This review covers the Smr domain-containing protein from Alkalibaculum bacchi and a nanobody built to bind it.

Target sequence: MDNSLEVDLHGMTVMEARSFLQKVFKNLSINITEVVVIHGNNRGDKLANMVRKDFKHKRIDRKILSLNGGITILRLKMDY

Starting binder, numbered straight along the chain: QVQLQESGGGLVQAGGSLRLSCAASGQTSGIYFMGWFRQAPGKEREFVALILLRTGRAYYADSVQGRFTISRDNAETTVYLQMNSLKPEDTAVYYCAAQVLLGETITEPKVYWGQGTQVTVSS

The two are predicted to dock like this:
């Protein structure tokens, strides 16, 4: 069973967004199987790059960029 | 492989409505996102709407927010774009897209495109 948590980073600086994501993952329920990160792609892909390239956590299995480039799905490991 | 079949395009007067359909066939169980893009003459293809098939959560370009609605059927293999309050600037070829997760050997999703359906909005 897949349980999603949606996280919206619009309006945040890269530093704010990184800190927010770290907090989300620190408190993340074991029942959550994916985190849907809304970051946008409206010129200056800094949030997108932070989410896709810089943000790391041991529970993350893979990262999936959406068709419009404004959402990244963080799929989580099932057996963690 | 996934095949996408669009339908529902046509000519409509400004202020009118159209409903586009996109039926997916083939290996559809791996489809994560489906969506609509459009391309007007002389312009680049632009994002219109996107739906996460598992949850039904929809996302829209600012230019269509409040006027267009993307939805899915119960089987999650067909998506619809209800276009209301149409304007001449909505005139374009509309393309359905499906984003599929492929196995462990692919780091990014594979994207399949339909052939496109013409929408023309006259003043």
């Amino acid at each position: 069973m897949d349980n999603s948590l949606e996280v919206d980073l619009h309006g945040m600086t890269v530093m704010e967004a990184r800190s927010f994501l770290q907090k989300v993952f620190k408190n993340l329920s074991i029942n959550i199987t994916e985190v849907v990160v809304i970051h946008g792609n409206n010129r200056g892909d800094k949030l997108a790059n932070m989410v896709r390239k810089d943000f790391k956590h041991k529970r993350i299995d893979r990262k999936i960029l959406s068709l419009n480039g404004g959402i990244t799905i963080l799929r989580l490991k099932m057996d963690y | 492989q996934v095949q996408l079949q669009e339908s529902g395009g046509g000519l409509v007067q400004a202020g009118g409505s159209l409903r586009l359909s996109c039926a997916a066939s083939g290996q559809t169980s791996g489809i994560y996102f489906m969506g609509w893009f459009r391309q007007a003459p002389g312009k680049e293809r632009e994002f219109v709407a996107l739906i996460l098939l598992r949850t039904g959560r929809a996302y829209y370009a600012d230019s269509v927010q409040g006027r267009f609605t993307i939805s899915r059927d119960n089987a999650e293999t067909t998506v619809y774009l209800q276009m209301n309050s149409l304007k001449p600037e909505d005139t374009a070829v509309y393309y359905c897209a499906a984003q599929v997760l492929l196995g462990e050997t692919i780091t990014e999703p594979k994207v399949y495109w339909g052939q496109g359906t013409q929408v023309t909005v006259s003043s």

Every structure and every binding outcome below is computed, not measured.

## Round 1: positions 33 and 55

Two mutations go in together: F to Q at position 33 in the binder's CDR1, and T to S at position 55 in its CDR2. In the starting design, F33 rests against the target's S66, L67 and I73. T55 only grazes the target's S4.

Given both mutations, the variant is expected to surpass the starting design in binding the target, by a wide margin, and it becomes the current lead. Q33 stays against S66 and L67, and its side chain now hydrogen-bonds to the backbone of L65 and L67. S55 hydrogen-bonds to E34. Nearby, R57 gains hydrogen bonds to S4, while R54 gives up a salt bridge with E34. The likely reason is that polar side chains satisfy polar groups that phenylalanine could not, though this round cannot divide the credit.

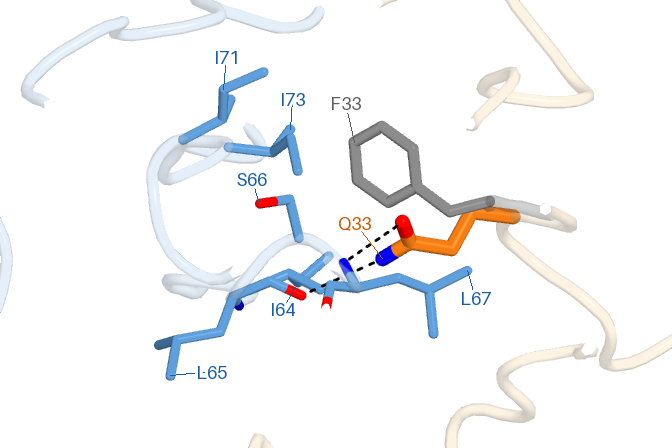
F to Q at position 33 (old side chain gray, new one orange), with target residues I64, L65, S66, L67, I71 and I73 in blue. Each close-up shows one of several predicted models, with close polar atoms joined by dashes; the text follows the consensus of the predictions, so the two can differ.

## Round 2: position 104

The mutation is E to D at position 104, in CDR3. E104 sits at the edge of the interface, making slight contact with the target's R62.

Binding after E to D at position 104 is predicted to be better than that of the current lead, so the aspartate is carried forward. D104 keeps the negative charge on a shorter side chain, yet it holds no lasting contact with the target. The contacts do not explain the gain.

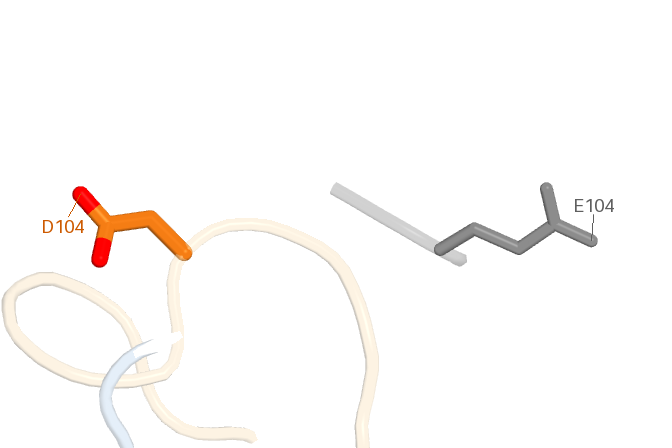
E to D at position 104, with the old binder laid onto the new pose and no target residue close enough to be drawn.

## Round 3: positions 52 and 105

This round pairs L to D at position 52 in CDR2 with T to W at position 105 in CDR3. L52 packs against the target's I73, and the side chain of T105 hydrogen-bonds to the backbone of K63.

If we introduce both mutations, what we can expect to see is much looser binding, and the current lead stays. D52 now sits near E34, another negative charge, and W105 lies against R62 without the old hydrogen bond. S55 also loses its hydrogen bond to E34. Repulsion between D52 and E34 probably contributes, but the tryptophan's share cannot be separated out.

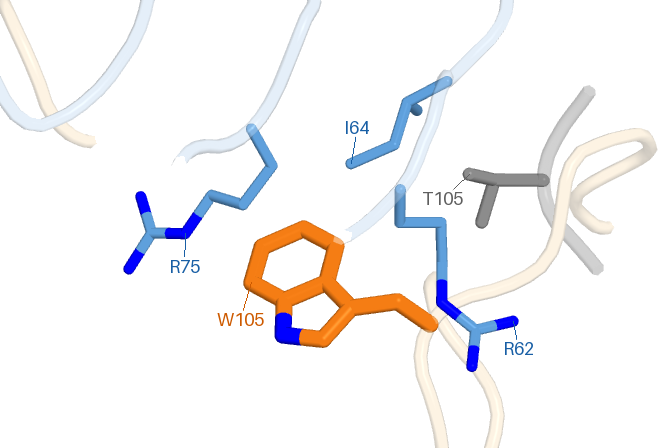
T to W at position 105, with the old binder laid onto the new pose and target residues R62, I64 and R75 drawn.

## Round 4: positions 34 and 59

M to Q at position 34 in CDR1 is combined with Y to N at position 59, at the far end of CDR2. M34 has only marginal contact with L67. Y59 does more: it hydrogen-bonds to the target's E6 and packs on V36 and I71.

When the two mutations are modeled, the complex with the target is destabilized, and the current lead stays. Q34 remains marginal. N59 keeps some packing on I71 but trades the bond to E6 for one to N68, and its contact with V36 is gone. The smaller, non-aromatic side chain likely covers too little of this greasy patch.

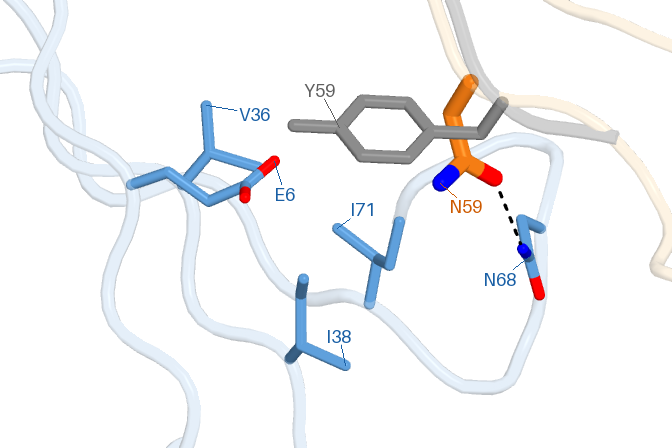
Y to N at position 59, with target residues E6, V36, I38, N68 and I71 drawn.

## Round 5: position 32

Here the single mutation is Y to F at position 32, in CDR1. Y32 hydrogen-bonds to the target's E34 while its ring packs on I64 and I73. The change removes one hydroxyl and keeps the ring.

Given Y to F at position 32, the variant is expected to fall far short of the current lead in binding the target, so the tyrosine stays. F32 still packs on I64 and I73, and also on R75, but the bond to E34 is gone. A likely reason is that a wholly nonpolar ring is a poor neighbor for the charged E34.

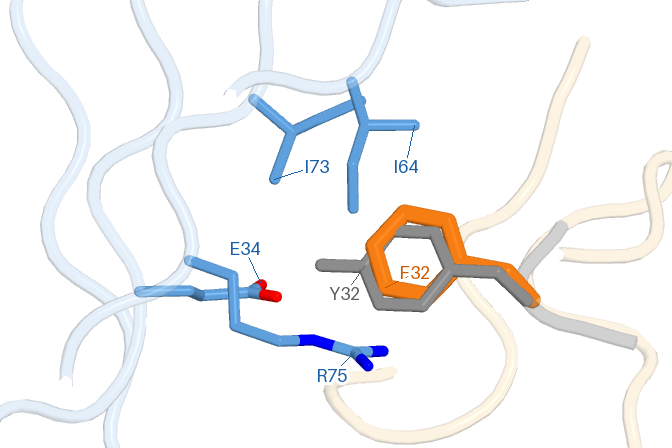
Y to F at position 32, with target residues E34, I64, I73 and R75 drawn.

## Round 6: positions 52, 55 and 57

Three CDR2 mutations arrive together: L to I at position 52, S to F at position 55 and R to F at position 57. L52 packs on the target's I73, and S55 hydrogen-bonds to E34. R57 forms a salt bridge with E6 and both packs on and hydrogen-bonds to S4.

Binding after these three mutations is predicted to be worse than that of the current lead, which stays. I52 keeps the packing on I73. F55 lies against S4 and E34, and F57 spreads over E6, V36, I38 and I71. That is plenty of new surface contact, but the two phenylalanines cannot replace the lost polar and charged links, which is the probable cost.

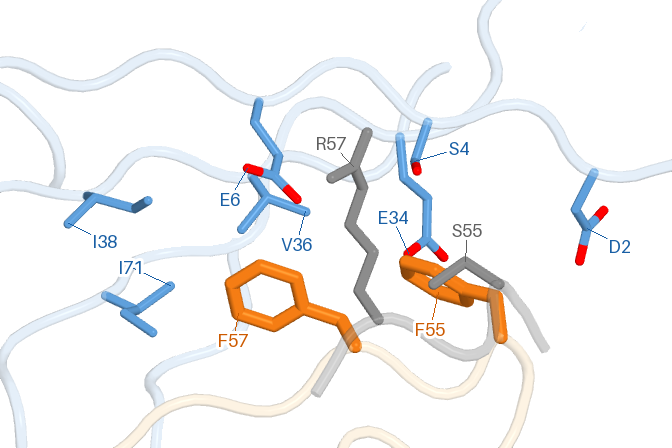
R to F at position 57 and S to F at position 55, with target residues D2, S4, E6, E34, V36, I38 and I71 drawn.

## Round 7: positions 32, 35 and 52

The set is Y to G at position 32 and G to D at position 35, both in CDR1, with L to R at position 52 in CDR2. Y32 bonds to E34 and packs on I64 and I73, G35 just reaches L67, and L52 packs on I73.

If we introduce all three, what the prediction shows is far looser binding, and the current lead stays. The modeled placement of the binder is too uncertain for any new contact to be read from it. Losing two nonpolar contacts with I73 is a plausible factor, but the three changes cannot be told apart.

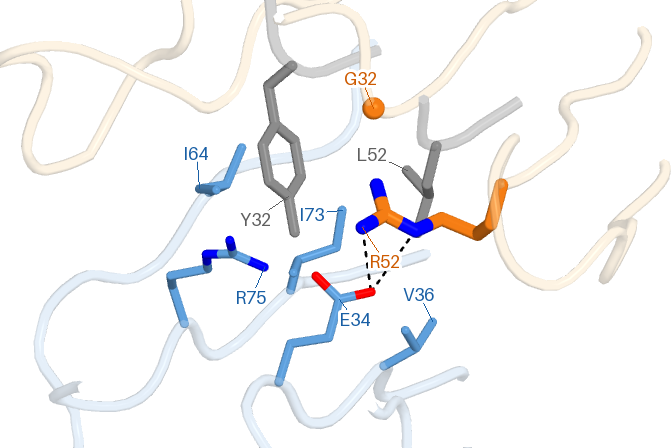
L to R at position 52 and Y to G at position 32, with target residues E34, V36, I64, I73 and R75 drawn.

## Round 8: position 59

Position 59 returns alone, this time as Y to A. The tyrosine still bonds to E6 and packs on V36 and I71.

When Y to A at position 59 is modeled, the complex with the target is destabilized, and the tyrosine stays. A59 merely brushes N68 and I71. The effects spread: S55 loses its bond to E34, and R57 loses its hydrogen bonds to S4. Alanine is probably too small to fill the space, and it has no polar group for E6.

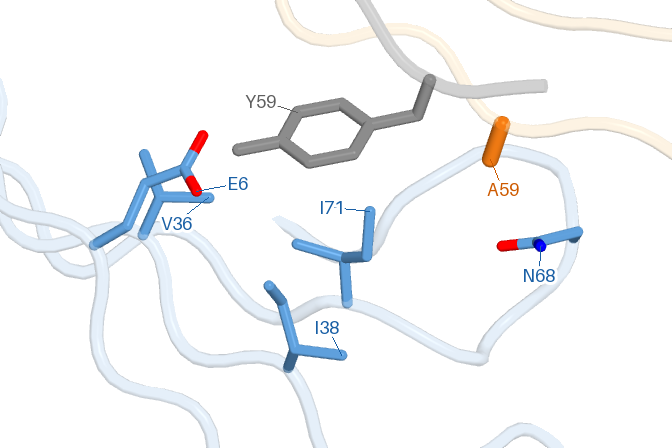
Y to A at position 59, with target residues E6, V36, I38, N68 and I71 drawn.

## Round 9: position 57

R to T at position 57 tests the CDR2 arginine by itself. R57 holds a salt bridge with the target's E6 and hydrogen bonds to S4, including its backbone.

Given R to T at position 57, the variant is expected to fall short of the current lead in binding the target, and the arginine is kept. T57 has no lasting contact with the target. In CDR3, Q99 also loses its hydrogen bond to the backbone of L65. The simplest inference is that E6 is left without its positive partner.

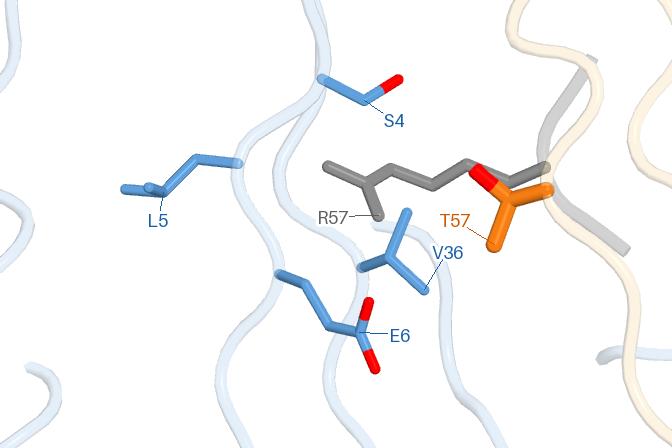
R to T at position 57, with target residues S4, L5, E6 and V36 drawn.

## Round 10: positions 33, 59 and 101

Q to F at position 33 in CDR1 restores the starting residue there. With it come Y to F at position 59 in CDR2 and L to E at position 101 in CDR3. Q33 bonds to the backbone of L65 and L67, Y59 bonds to E6 and packs on V36 and I71, and L101 packs on I64.

Binding after the three mutations is predicted to be far worse than that of the current lead, which stays. F33 packs on S66 and I73, and F59 on I38 and I71, both without their old hydrogen bonds. E101 gains a salt bridge with R75 and touches R62 and I64. That new charge pair evidently does not make up for the rest, and the lost polar contacts are a likely part of the cost.

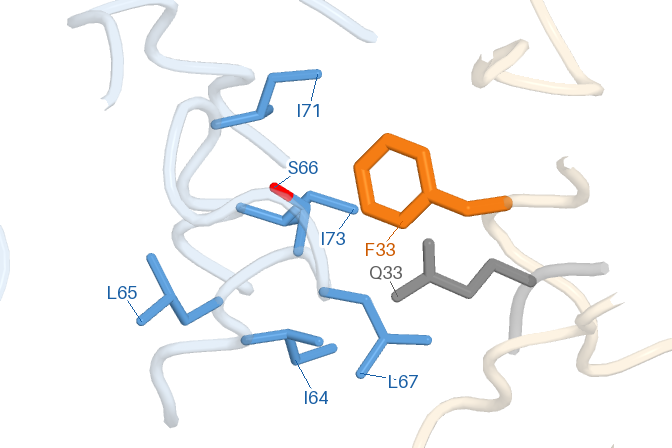
Q to F at position 33, with target residues I64, L65, S66, L67, I71 and I73 drawn.

## Round 11: positions 50, 55 and 57

Three CDR2 positions change at once: L to Y at position 50, S to R at position 55 and R to N at position 57. L50 packs on the target's L67 and N68, S55 bonds to E34, and R57 holds E6 and S4.

If we introduce these mutations, what we can expect to see is far looser binding, and the current lead stays. The model does not settle on a trustworthy placement, so the new side chains cannot be assigned contacts. Replacing R57 removes the positive charge facing E6, which may be part of the loss.

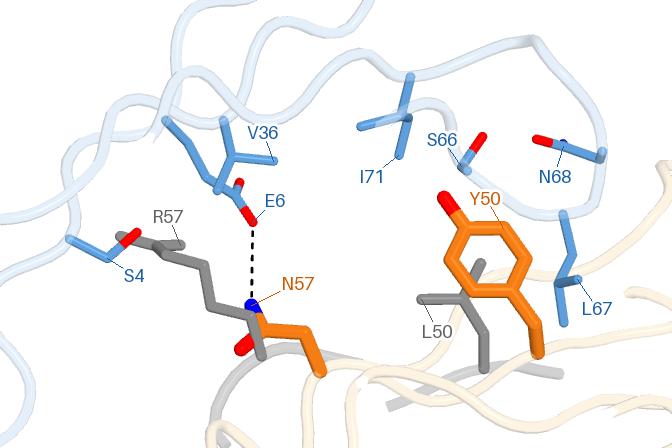
L to Y at position 50 and R to N at position 57, with target residues S4, E6, V36, S66, L67, N68 and I71 drawn.

## Round 12: position 32

Y to S at position 32 removes the CDR1 ring but leaves a hydroxyl. The tyrosine bonds to E34 and packs on I64 and I73.

When Y to S at position 32 is modeled, the complex with the target is essentially unaffected, and the current lead keeps its tyrosine. S32 makes only faint contact with I64 and R75. Elsewhere, R54 packs on R75 and the backbone of G103 hydrogen-bonds to R62, which may offset the loss. Set beside round 5, this suggests that a small polar residue is easier to accept here than a purely nonpolar ring.

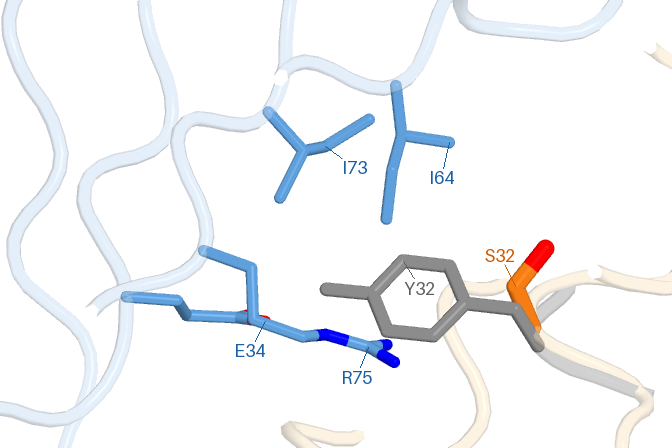
Y to S at position 32, with target residues E34, I64, I73 and R75 drawn.

## Round 13: position 55

S to T at position 55, in CDR2, adds a single methyl group. S55 hydrogen-bonds to the target's E34.

Given S to T at position 55, the variant is expected to fall far short of the current lead in binding the target, so the serine stays. T55 only skims D2, S4 and E34, and its bond to E34 is lost even though R54 picks up a salt bridge there. Threonine has a hydroxyl too, so the contacts do not fully explain so large a drop. Because this change restores the starting residue on its own, it suggests that the serine mattered in round 1.

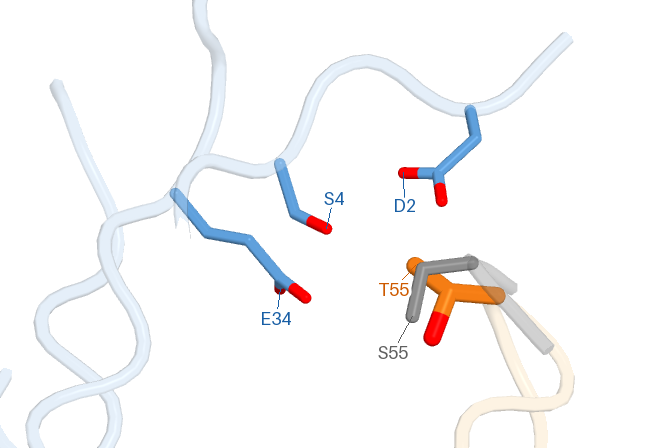
S to T at position 55, with target residues D2, S4 and E34 drawn.

## Round 14: positions 35 and 57

G to F at position 35 in CDR1 joins R to Q at position 57 in CDR2. G35 has slight contact with L67, while R57 pairs with E6 and bonds to S4.

Binding after the two mutations is predicted to be far worse than that of the current lead, which stays. F35 packs on L67, but Q33 loses its bond to that residue's backbone and L50 no longer packs there. Q57 barely reaches E6. The bulky phenylalanine probably disturbs its neighbors around L67, though the loss at position 57 is mixed in.

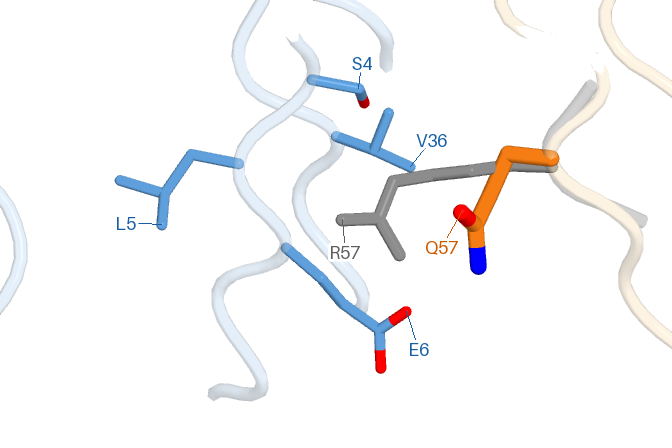
R to Q at position 57, with target residues S4, L5, E6 and V36 drawn.

## Round 15: position 105

T to I at position 105 is a lone CDR3 mutation. The threonine side chain hydrogen-bonds to the backbone of the target's K63.

If we introduce T to I at position 105, what we can expect to see is looser binding, and the threonine stays. I105 packs on R62 instead. Its side chain is nonpolar and cannot make the old hydrogen bond, which is the likely reason.

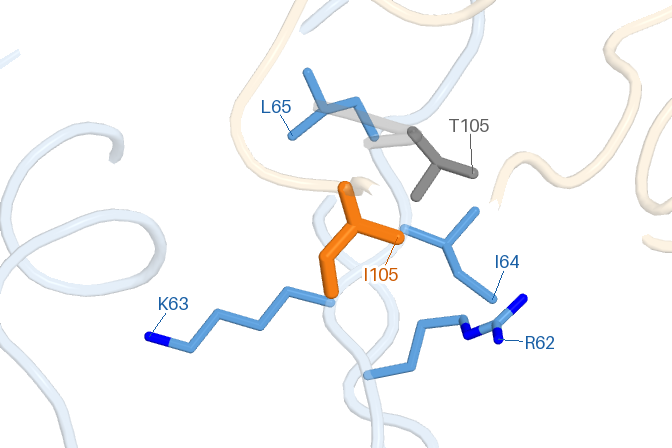
T to I at position 105, with target residues R62, K63, I64 and L65 drawn.

## Round 16: position 109

The mutation is P to V at position 109, late in CDR3. P109 has no lasting contact with the target.

When P to V at position 109 is modeled, the complex with the target is stabilized, and the valine joins the current lead. V109 itself only grazes R62. More changes around it: L101 now packs on R62, and the backbones of G103 and T105 hydrogen-bond to it. The gain probably comes through this resettled loop rather than from the valine's own touch.

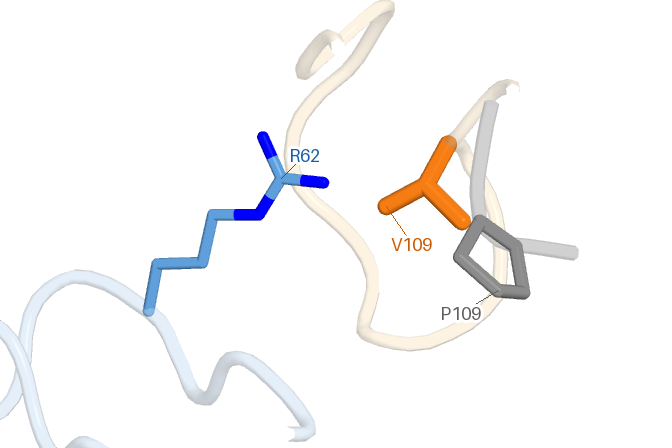
P to V at position 109, with target residue R62 drawn.

## Round 17: positions 54, 104 and 107

R to S at position 54 in CDR2 is combined with D to S at position 104 and T to G at position 107, both in CDR3. R54 forms a salt bridge with the target's D2, D104 lies at the margin near R62, and T107 touches nothing steadily.

Given the three mutations, the variant is expected to surpass the current lead in binding the target, and it takes over that place. S54 gives up D2 and hydrogen-bonds to E34. S104 stays marginal, near D61 and R62, and G107 remains out of contact. The new bond to E34 is the clearest candidate for the gain, but nothing here isolates it.

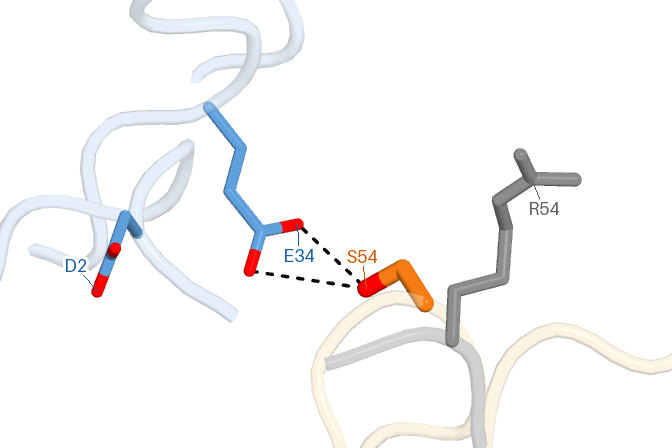
R to S at position 54, with target residues D2 and E34 drawn.

## Round 18: position 108

E to L at position 108 is another single CDR3 mutation. The backbone of E108 hydrogen-bonds to the target's R62.

Binding after E to L at position 108 is predicted to be worse than that of the current lead, so the glutamate stays. L108 keeps the same backbone hydrogen bond, so the difference lies in the side chain. Losing a negative charge near the positive R62 is the likely cause.

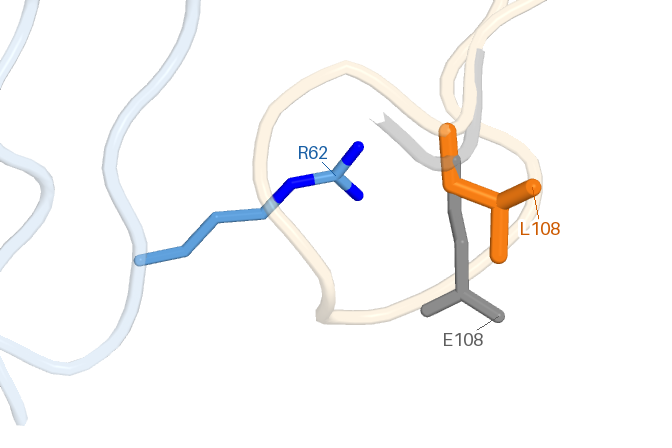
E to L at position 108, with target residue R62 drawn.

## Where the design stands

The best design overall is the one from round 17, predicted to bind far better than the starting binder. It differs from that binder at positions 33, 54, 55, 104, 107 and 109.

Final binder: QVQLQESGGGLVQAGGSLRLSCAASGQTSGIYQMGWFRQAPGKEREFVALILLSSGRAYYADSVQGRFTISRDNAETTVYLQMNSLKPEDTAVYYCAAQVLLGSTIGEVKVYWGQGTQVTVSS

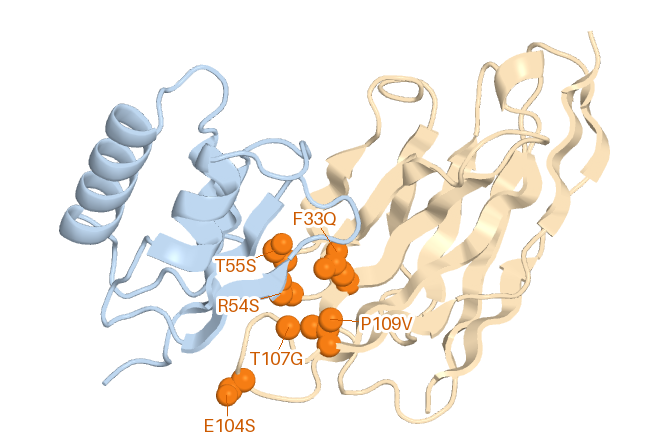
The whole final complex, target in pale blue and binder in pale orange, with the side chains that differ from the start as orange spheres.

## What this target wants from a binder

The predictions favor a CDR2 that answers the target's acidic residues with polar or positive groups. Position 57 wants arginine for E6 and S4: threonine alone costs binding, and phenylalanine, asparagine and glutamine all appear in losing combinations. Position 55 wants serine facing E34, and even threonine is predicted to be much worse. Serine at position 54 also bonds to E34, but it arrived with two other changes, so its own value is open.

Position 59 wants tyrosine, which combines a ring for V36, I38 and I71 with a hydrogen bond to E6. Alanine alone loses, as do the combinations carrying asparagine or phenylalanine. At position 32, tyrosine and serine come out level while phenylalanine falls far behind, so avoid a purely nonpolar ring beside E34.

Around L65 and L67, glutamine at position 33 looks well suited because it reaches the backbone, though it was never tested alone. Leucines at positions 50 and 52 supply nonpolar packing on L67 and I73. Their replacements lost only in company, so the case for keeping them is suggestive. The same doubt covers glycine at position 35, where both aspartate and phenylalanine came with heavy losses.

In CDR3, keep threonine at position 105 and glutamate at position 108, since a greasy replacement at either one weakens predicted binding. Valine at position 109 helps with almost no contact of its own, a reminder that a loop residue can matter through its neighbors. Above all, avoid trading a hydrogen bond or salt bridge for nonpolar surface: rounds 5, 6 and 15 all gain packing and still lose.